# A Helical Minibinder Against a Streptosporangiaceae Acyl Carrier Protein

The starting design is an 83-residue minibinder that lays two helices across a mostly helical face of its target, an acyl carrier protein from Streptosporangiaceae.

Target sequence: MIVRIVPVHRFYGSSLVIRQQISEQVRQLILAQRISAEIREVPESASLTYDLGLDSLQLASLIAAIKEKIADMEFTPWYVDSGRNGQDTVGGLVDYIAERVVRTPADTVADQS

Starting design: PTAEELERQMEEPLRIGREIFAEIQDYIREMAREAAEGDEAELRDYLRFGDEVTRSTARGEVGAVRYYQRLIAEAEAEAAANN

Modelled complex:
Amino acid sequence: MIVRIVPVHRFYGSSLVIRQQISEQVRQLILAQRISAEIREVPESASLTYDLGLDSLQLASLIAAIKEKIADMEFTPWYVDSGRNGQDTVGGLVDYIAERVVRTPADTVADQS
Amino acid sequence: PTAEELERQMEEPLRIGREIFAEIQDYIREMAREAAEGDEAELRDYLRFGDEVTRSTARGEVGAVRYYQRLIAEAEAEAAANN
């Protein structure tokens, strides 16, 4: 029974650390996509397509890298729901991943006590 | 890197991109189909986004091909110039 922890009273400290790690990894993967050399920091408010200028292949490469290195999960619902109005932000992506990684049994639980 | 190796390197990202964006287009079509039953504004927005994604995919594929074609041309020119 390691998949669910229902009676949570305080997990925000551990969840916040995990989210920060995901945010840093996602930002590094984005920078690896050969975006503008003038972009040195990737703020969480930046849209992947509108602000960072990822084309479809760069976005597909980013998704594939996330699946390999962070979490093998579905990103299509998030991209379609968020990308319609330029809300496909770095922070939104990180939040989406973090919700699923925190519930992954092996690595997340080992970091807990 | 040889021209043949660069052509092979180009094929994989194009294939992955086509697969991922086919899934995205399928999802958009399903959402549009559901919206057609009662939300015309949402339907129109999904159709607009699907068209935008189609154009973005075409631009991404052209860009990748151009990038690799330039690398191939540079590799061939350097080989010809240096024995």

On binder helix 1, I20 rests against target A60 and I63, while I24, Y27 and I28 cover the patch formed by target T76, P77, Y79 and V80. On helix 2, D45, Y46, R48 and F49 surround target R84. Farther along, E61 meets target L57 and Y67 meets target R34. Every structure and outcome here is a computed view of the interface, with no experiment behind it.

## Around target V80 and R84

Each mutant alters the binder sequence of the running best, initially the starting design. The first, Y46E with S56Q, is a far poorer predicted binder. Binder Y46 lies against target V80 and R84 and hydrogen-bonds to the arginine, whereas binder S56 only grazes the target. The mutant cannot be placed reliably. Glutamate complements the arginine's charge but may be a poor substitute for a ring.

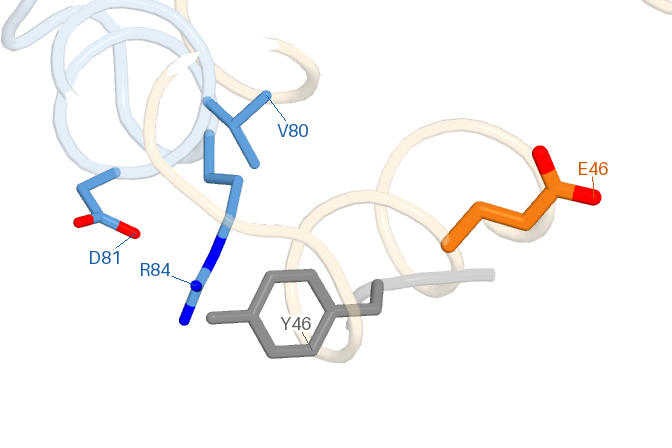
Y46E is overlaid on the earlier pose near target V80, D81 and R84, with the old side chain gray, the new one orange and target residues blue. Throughout, dashed lines are the polar contacts of just the one model drawn; only those that persist from model to model count as bonds in the text.

E23L with F49Y is predicted to diminish binding sharply. Binder E23 is marginal to the interface, but F49 contacts target Y79, V80, G83 and R84. No dependable complex emerges, perhaps because the added hydroxyl lacks a partner there.

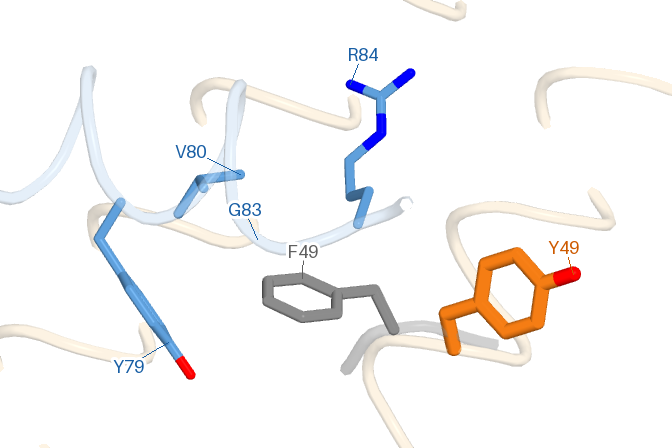
F49Y is overlaid on the earlier pose among target Y79, V80, G83 and R84.

With D45G and Y46L, predicted affinity is lower. Glycine gives up the salt bridge to target R84, and leucine still touches that arginine but loses the hydrogen bond and the contact with target V80. Binder R48 also releases the arginine's backbone. A new salt bridge from binder E42 to R84 apparently cannot compensate.

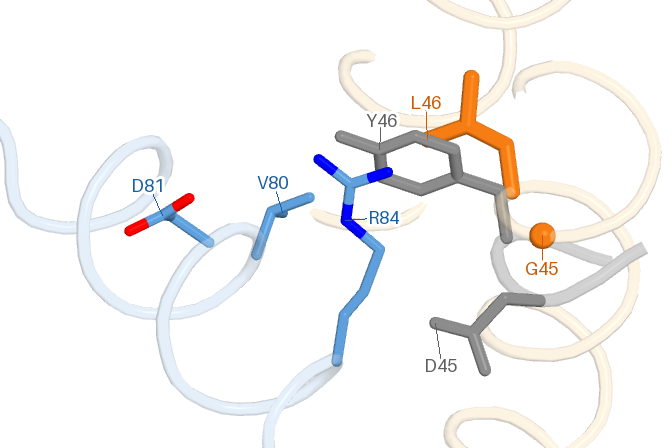
Y46L and D45G appear beside target V80, D81 and R84.

The combination of E23F, E42D and E61H is far inferior by the score. Of the replaced glutamates, only E61 makes substantial contact, with target L57. The mutant has no reliable placement, which these modest contacts do little to explain.

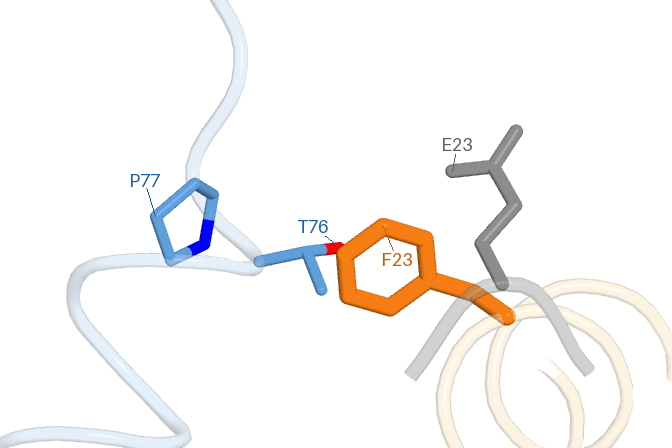
E23F is set on the earlier pose beside target T76 and P77.

L14F with Y27M gives a much poorer predicted binder. Binder L14 merely brushes target L57, while Y27 spans target T76, P77 and V80. The binding mode becomes uncertain, possibly because flexible methionine cannot reproduce the ring's broad surface.

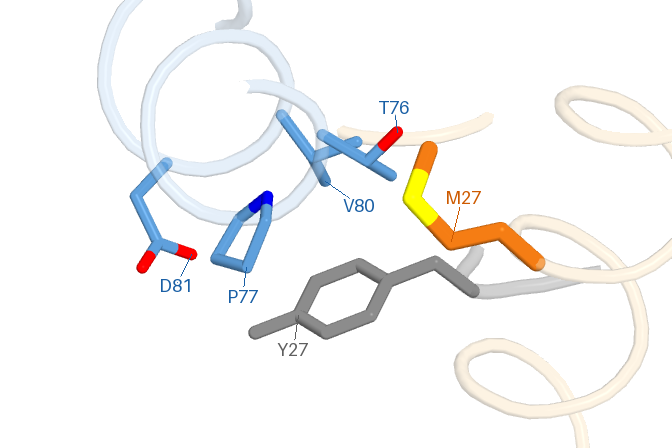
Y27M is set on the earlier pose near target T76, P77, V80 and D81.

## Target A60, Y79 and their neighbors

I20V with A64H is predicted to boost binding, and both mutations enter the running best. The shorter valine keeps target A60 but loses I63, histidine settles against target L57, which alanine scarcely reached, and binder I16 gains contact with target A60. Wider coverage of this target helix may account for the gain, although neither mutation is tested alone.

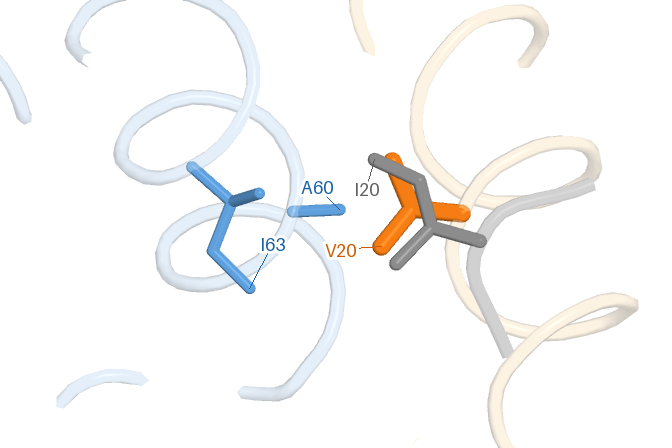
I20V is shown with target A60 and I63.

Predicted affinity is much lower for F49Y, E52M and Y67E together. They alter the ring beside target V80 and remove a tyrosine that now hydrogen-bonds to target R34, while binder E52 only skims target Y50. No trustworthy arrangement results, as in the earlier mutant containing F49Y.

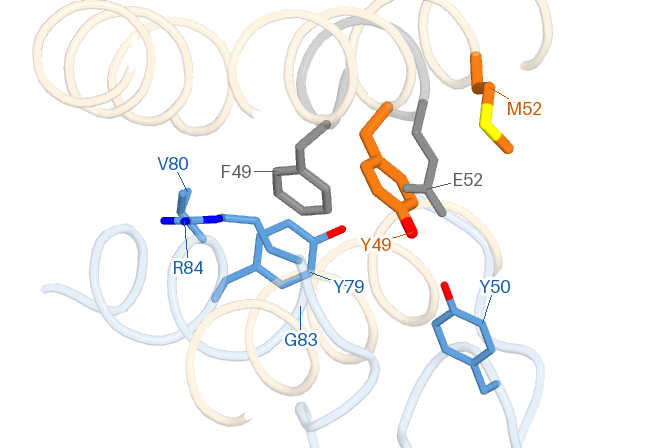
F49Y and E52M are overlaid on the earlier pose near target Y50, Y79, V80 and R84.

F21Y, E52L and E61G are predicted to diminish binding greatly. In the running best, both glutamates are peripheral, but F21 nestles among target S56, L59, A60 and Y79. The mutant's position is unresolved. Burying a hydroxyl in that largely nonpolar space could be costly.

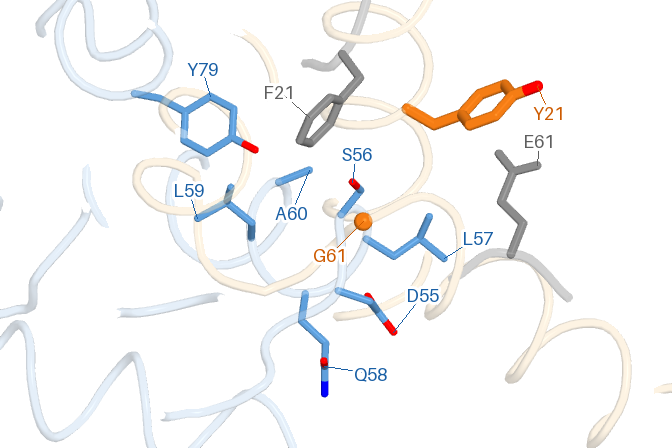
F21Y and E61G are overlaid on the earlier pose along target D55 to A60 and Y79.

F49L, E52A and V53P make a far poorer predicted binder, with no convincing docked structure. Leucine offers less surface than phenylalanine to the site around target V80, and proline may distort helix 2 because it cannot donate a backbone hydrogen bond.

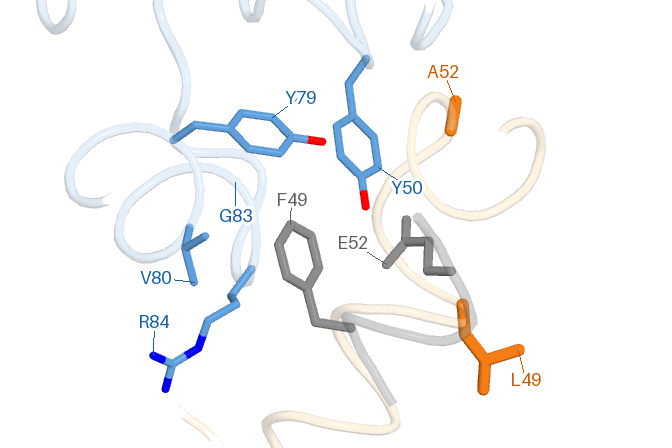
F49L and E52A are set on the earlier pose near target Y50, Y79, V80 and R84.

D45L with F49I is markedly inferior by the score. Isoleucine retains target V80 and R84 but loses Y79 and G83, and leucine replaces the salt bridge to R84 with simple packing. Binder Y46 and R48 also disengage from that arginine, suggesting that the contacts around it depend on one another.

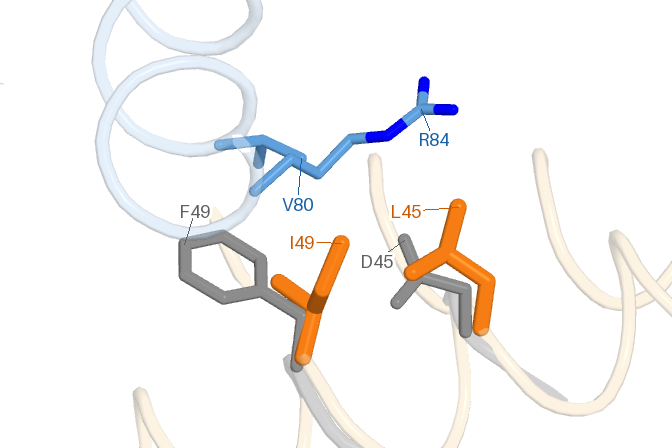
F49I and D45L appear with target V80 and R84, the old binder laid onto the new pose.

V53I with T57F leaves predicted affinity about level, and the pair is not retained. Isoleucine makes fuller contact with target Y79, while phenylalanine trades a hydrogen bond to target S56 for packing. Binder I16 gains target A64 as binder F21 loses target S56, so gains and losses may cancel.

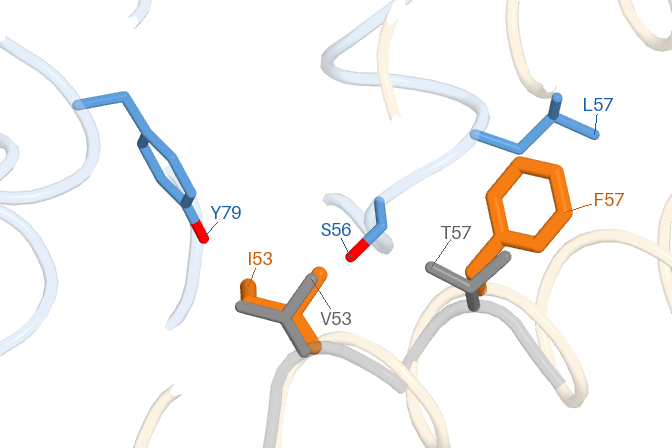
T57F and V53I are shown with target S56, L57 and Y79.

For Y27L with Y46Q, predicted affinity is far lower. Both tyrosines lean on target V80, with binder Y27 also covering target T76 and P77 and binder Y46 holding target R84. Without them no reliable complex is found, consistent with a preference for aromatic surfaces here.

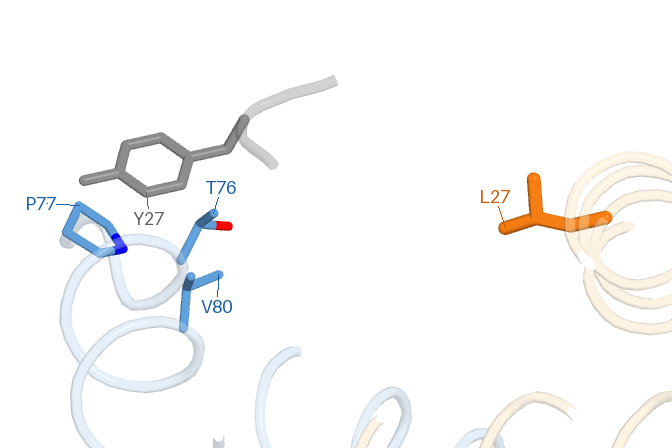
Y27L is overlaid on the earlier pose beside target T76, P77 and V80.

G50L, V53I and G63K leave the design essentially unchanged by the score and are not kept. Lysine forms a salt bridge with target D55, but leucine finds no lasting partner and isoleucine only grazes the target. Binder Y46 loses target V80, which may offset the new charge pair.

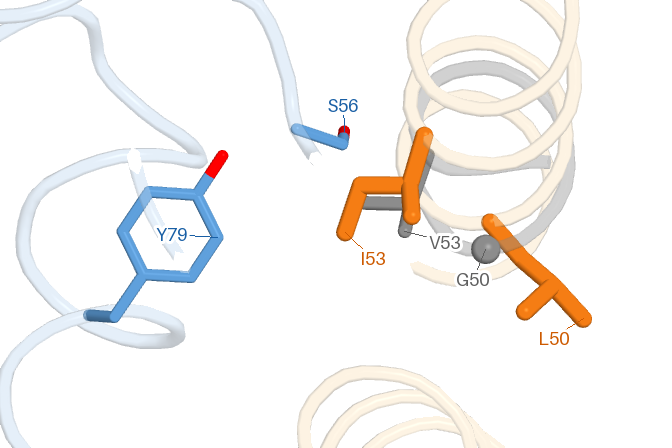
V53I and G50L appear with target S56 and Y79.

I16A with F49I is predicted to diminish binding severely. The mutations shorten a side chain resting on target A60 and again remove the ring beside target Y79 and V80. The mutant cannot be positioned with confidence, plausibly because both helices lose nonpolar surface.

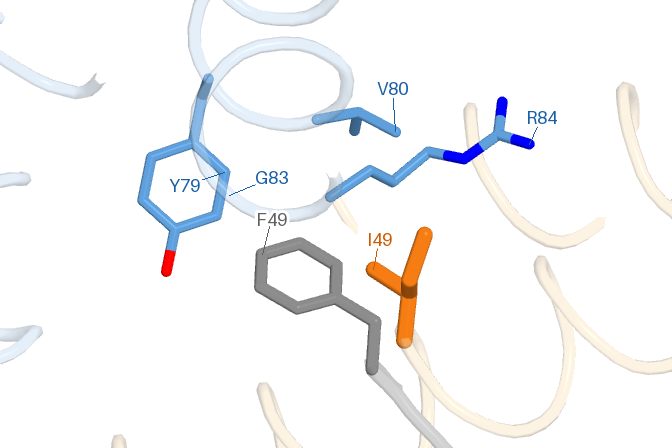
F49I is shown among target Y79, V80, G83 and R84.

## From target D55 and L57 across to V80

G17A, T57F and G63R yield a better predicted binder, which becomes the running best. Alanine reaches target L57, phenylalanine exchanges a hydrogen bond for packing against target S56 and L57, and arginine pairs with target D55. Binder V20 gains target I63, and the backbone of binder V53 hydrogen-bonds to target S56, although binder I16, F21 and H64 each lose a contact. T57F and a positive charge at binder position 63 have each appeared in neutral mutants, so the benefit may depend on the combination.

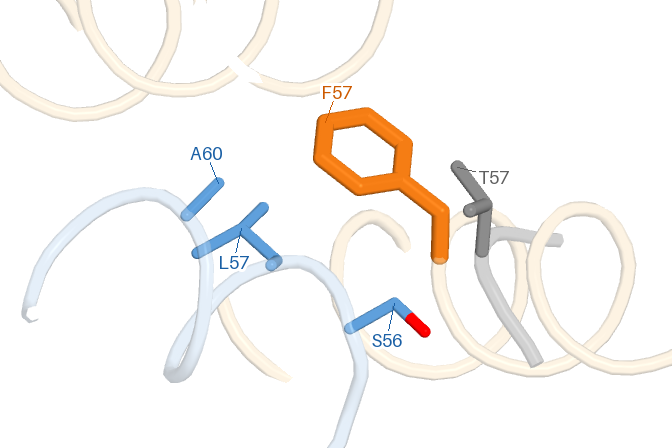
T57F is shown against target S56, L57 and A60.

P13E with V53I is superior by the score, and both are carried forward. Binder position 13 shifts from brushing target S61 to brushing R34, position 53 keeps its backbone bond to target S56, and binder F21 regains that serine. These small changes hardly explain the gain. Since earlier mutants containing V53I are neutral, one possibility is that removing proline steadies helix 1.

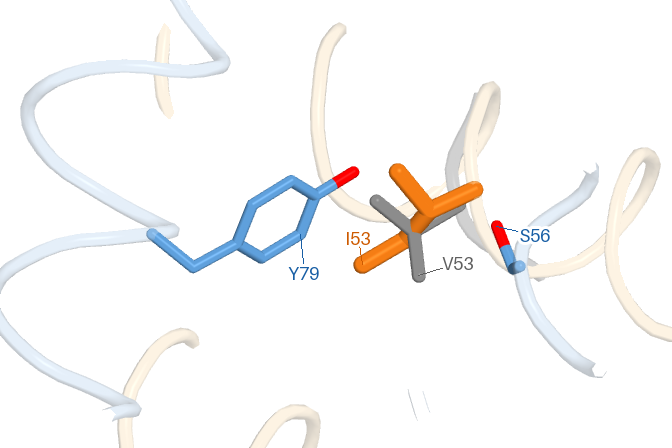
V53I appears beside target S56 and Y79.

Predicted affinity is lower with A17Q and F49W. Glutamine adds target S61, while tryptophan keeps phenylalanine's partners and hydrogen-bonds to the backbone of target V80. However, binder Y46 switches its hydrogen bond from target R84 to D81. The larger ring may unsettle its neighbors, and added contacts evidently need not improve the prediction.

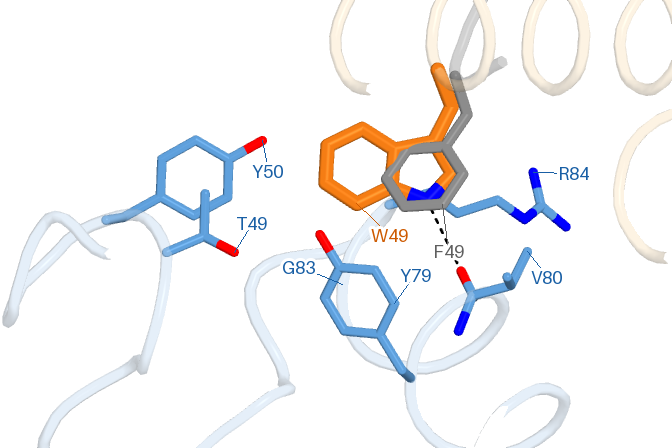
F49W is shown among target T49, Y50, Y79, V80, G83 and R84.

I24M, R48Q and G60P produce a much poorer predicted binder. Methionine preserves contact with target T76 and Y79, but glutamine loses the bond to the backbone of target R84. Proline touches target D55, while binder I53 and S56 each lose a hydrogen bond to target S56, perhaps reflecting a distorted helix 2.

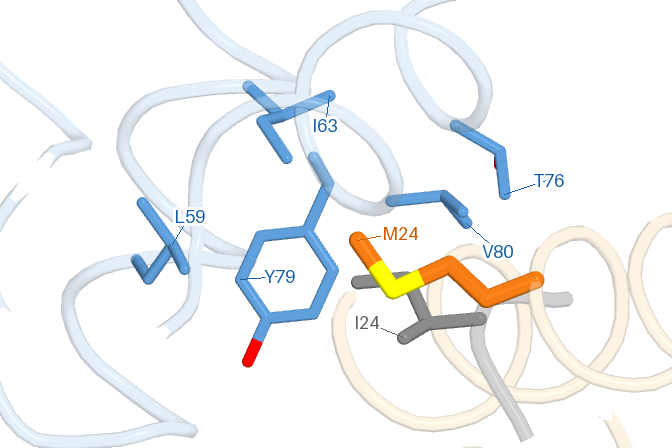
I24M is shown with target L59, I63, T76, Y79 and V80.

F57L with G60W is predicted to diminish binding substantially. Leucine scarcely reaches target S56 and leaves target L57, although tryptophan covers both along with D55. The same two hydrogen bonds to target S56 disappear, as does binder V20's contact with target I63. A side chain in place of glycine may prevent the helices from approaching closely.

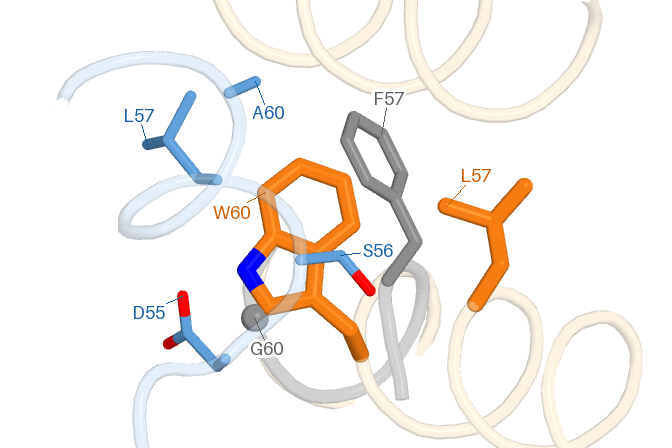
G60W and F57L appear beside target D55, S56, L57 and A60.

## The interface as a whole

The best design overall carries P13E, G17A, I20V, V53I, T57F, G63R and A64H. It is a far better predicted binder than the starting design, and its interface is modelled with confidence.

Final design: PTAEELERQMEEELRIAREVFAEIQDYIREMAREAAEGDEAELRDYLRFGDEITRSFARGEVRHVRYYQRLIAEAEAEAAANN

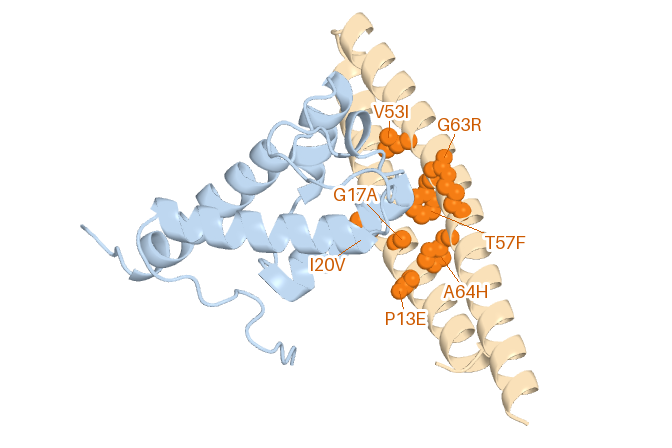
The final complex shows the target in pale blue and the binder in pale orange, with side chains that differ from the start as orange spheres.

The predictions favor an aromatic core around target V80, supplied by binder Y27, Y46 and F49 and flanked by nonpolar I24 and I28. Beside it, target R84 is best served by a salt bridge from binder D45 and hydrogen bonds from binder Y46 and R48. Along target S56 to I63, they favor compact nonpolar side chains at binder positions 17 and 20, phenylalanines at 21 and 57, and hydrogen bonds from 53 and 56 to target S56. Arginine at binder position 63 complements target D55.

Because every mutant combines mutations, individual preferences remain inferences. With that limit, the predictions argue against replacing binder F49, even with another aromatic residue, adding a hydroxyl at 21, removing the rings at 27 and 46, or giving up the polar partners of target R84. They favor keeping glycine at binder position 60 and keeping proline out of helix 2.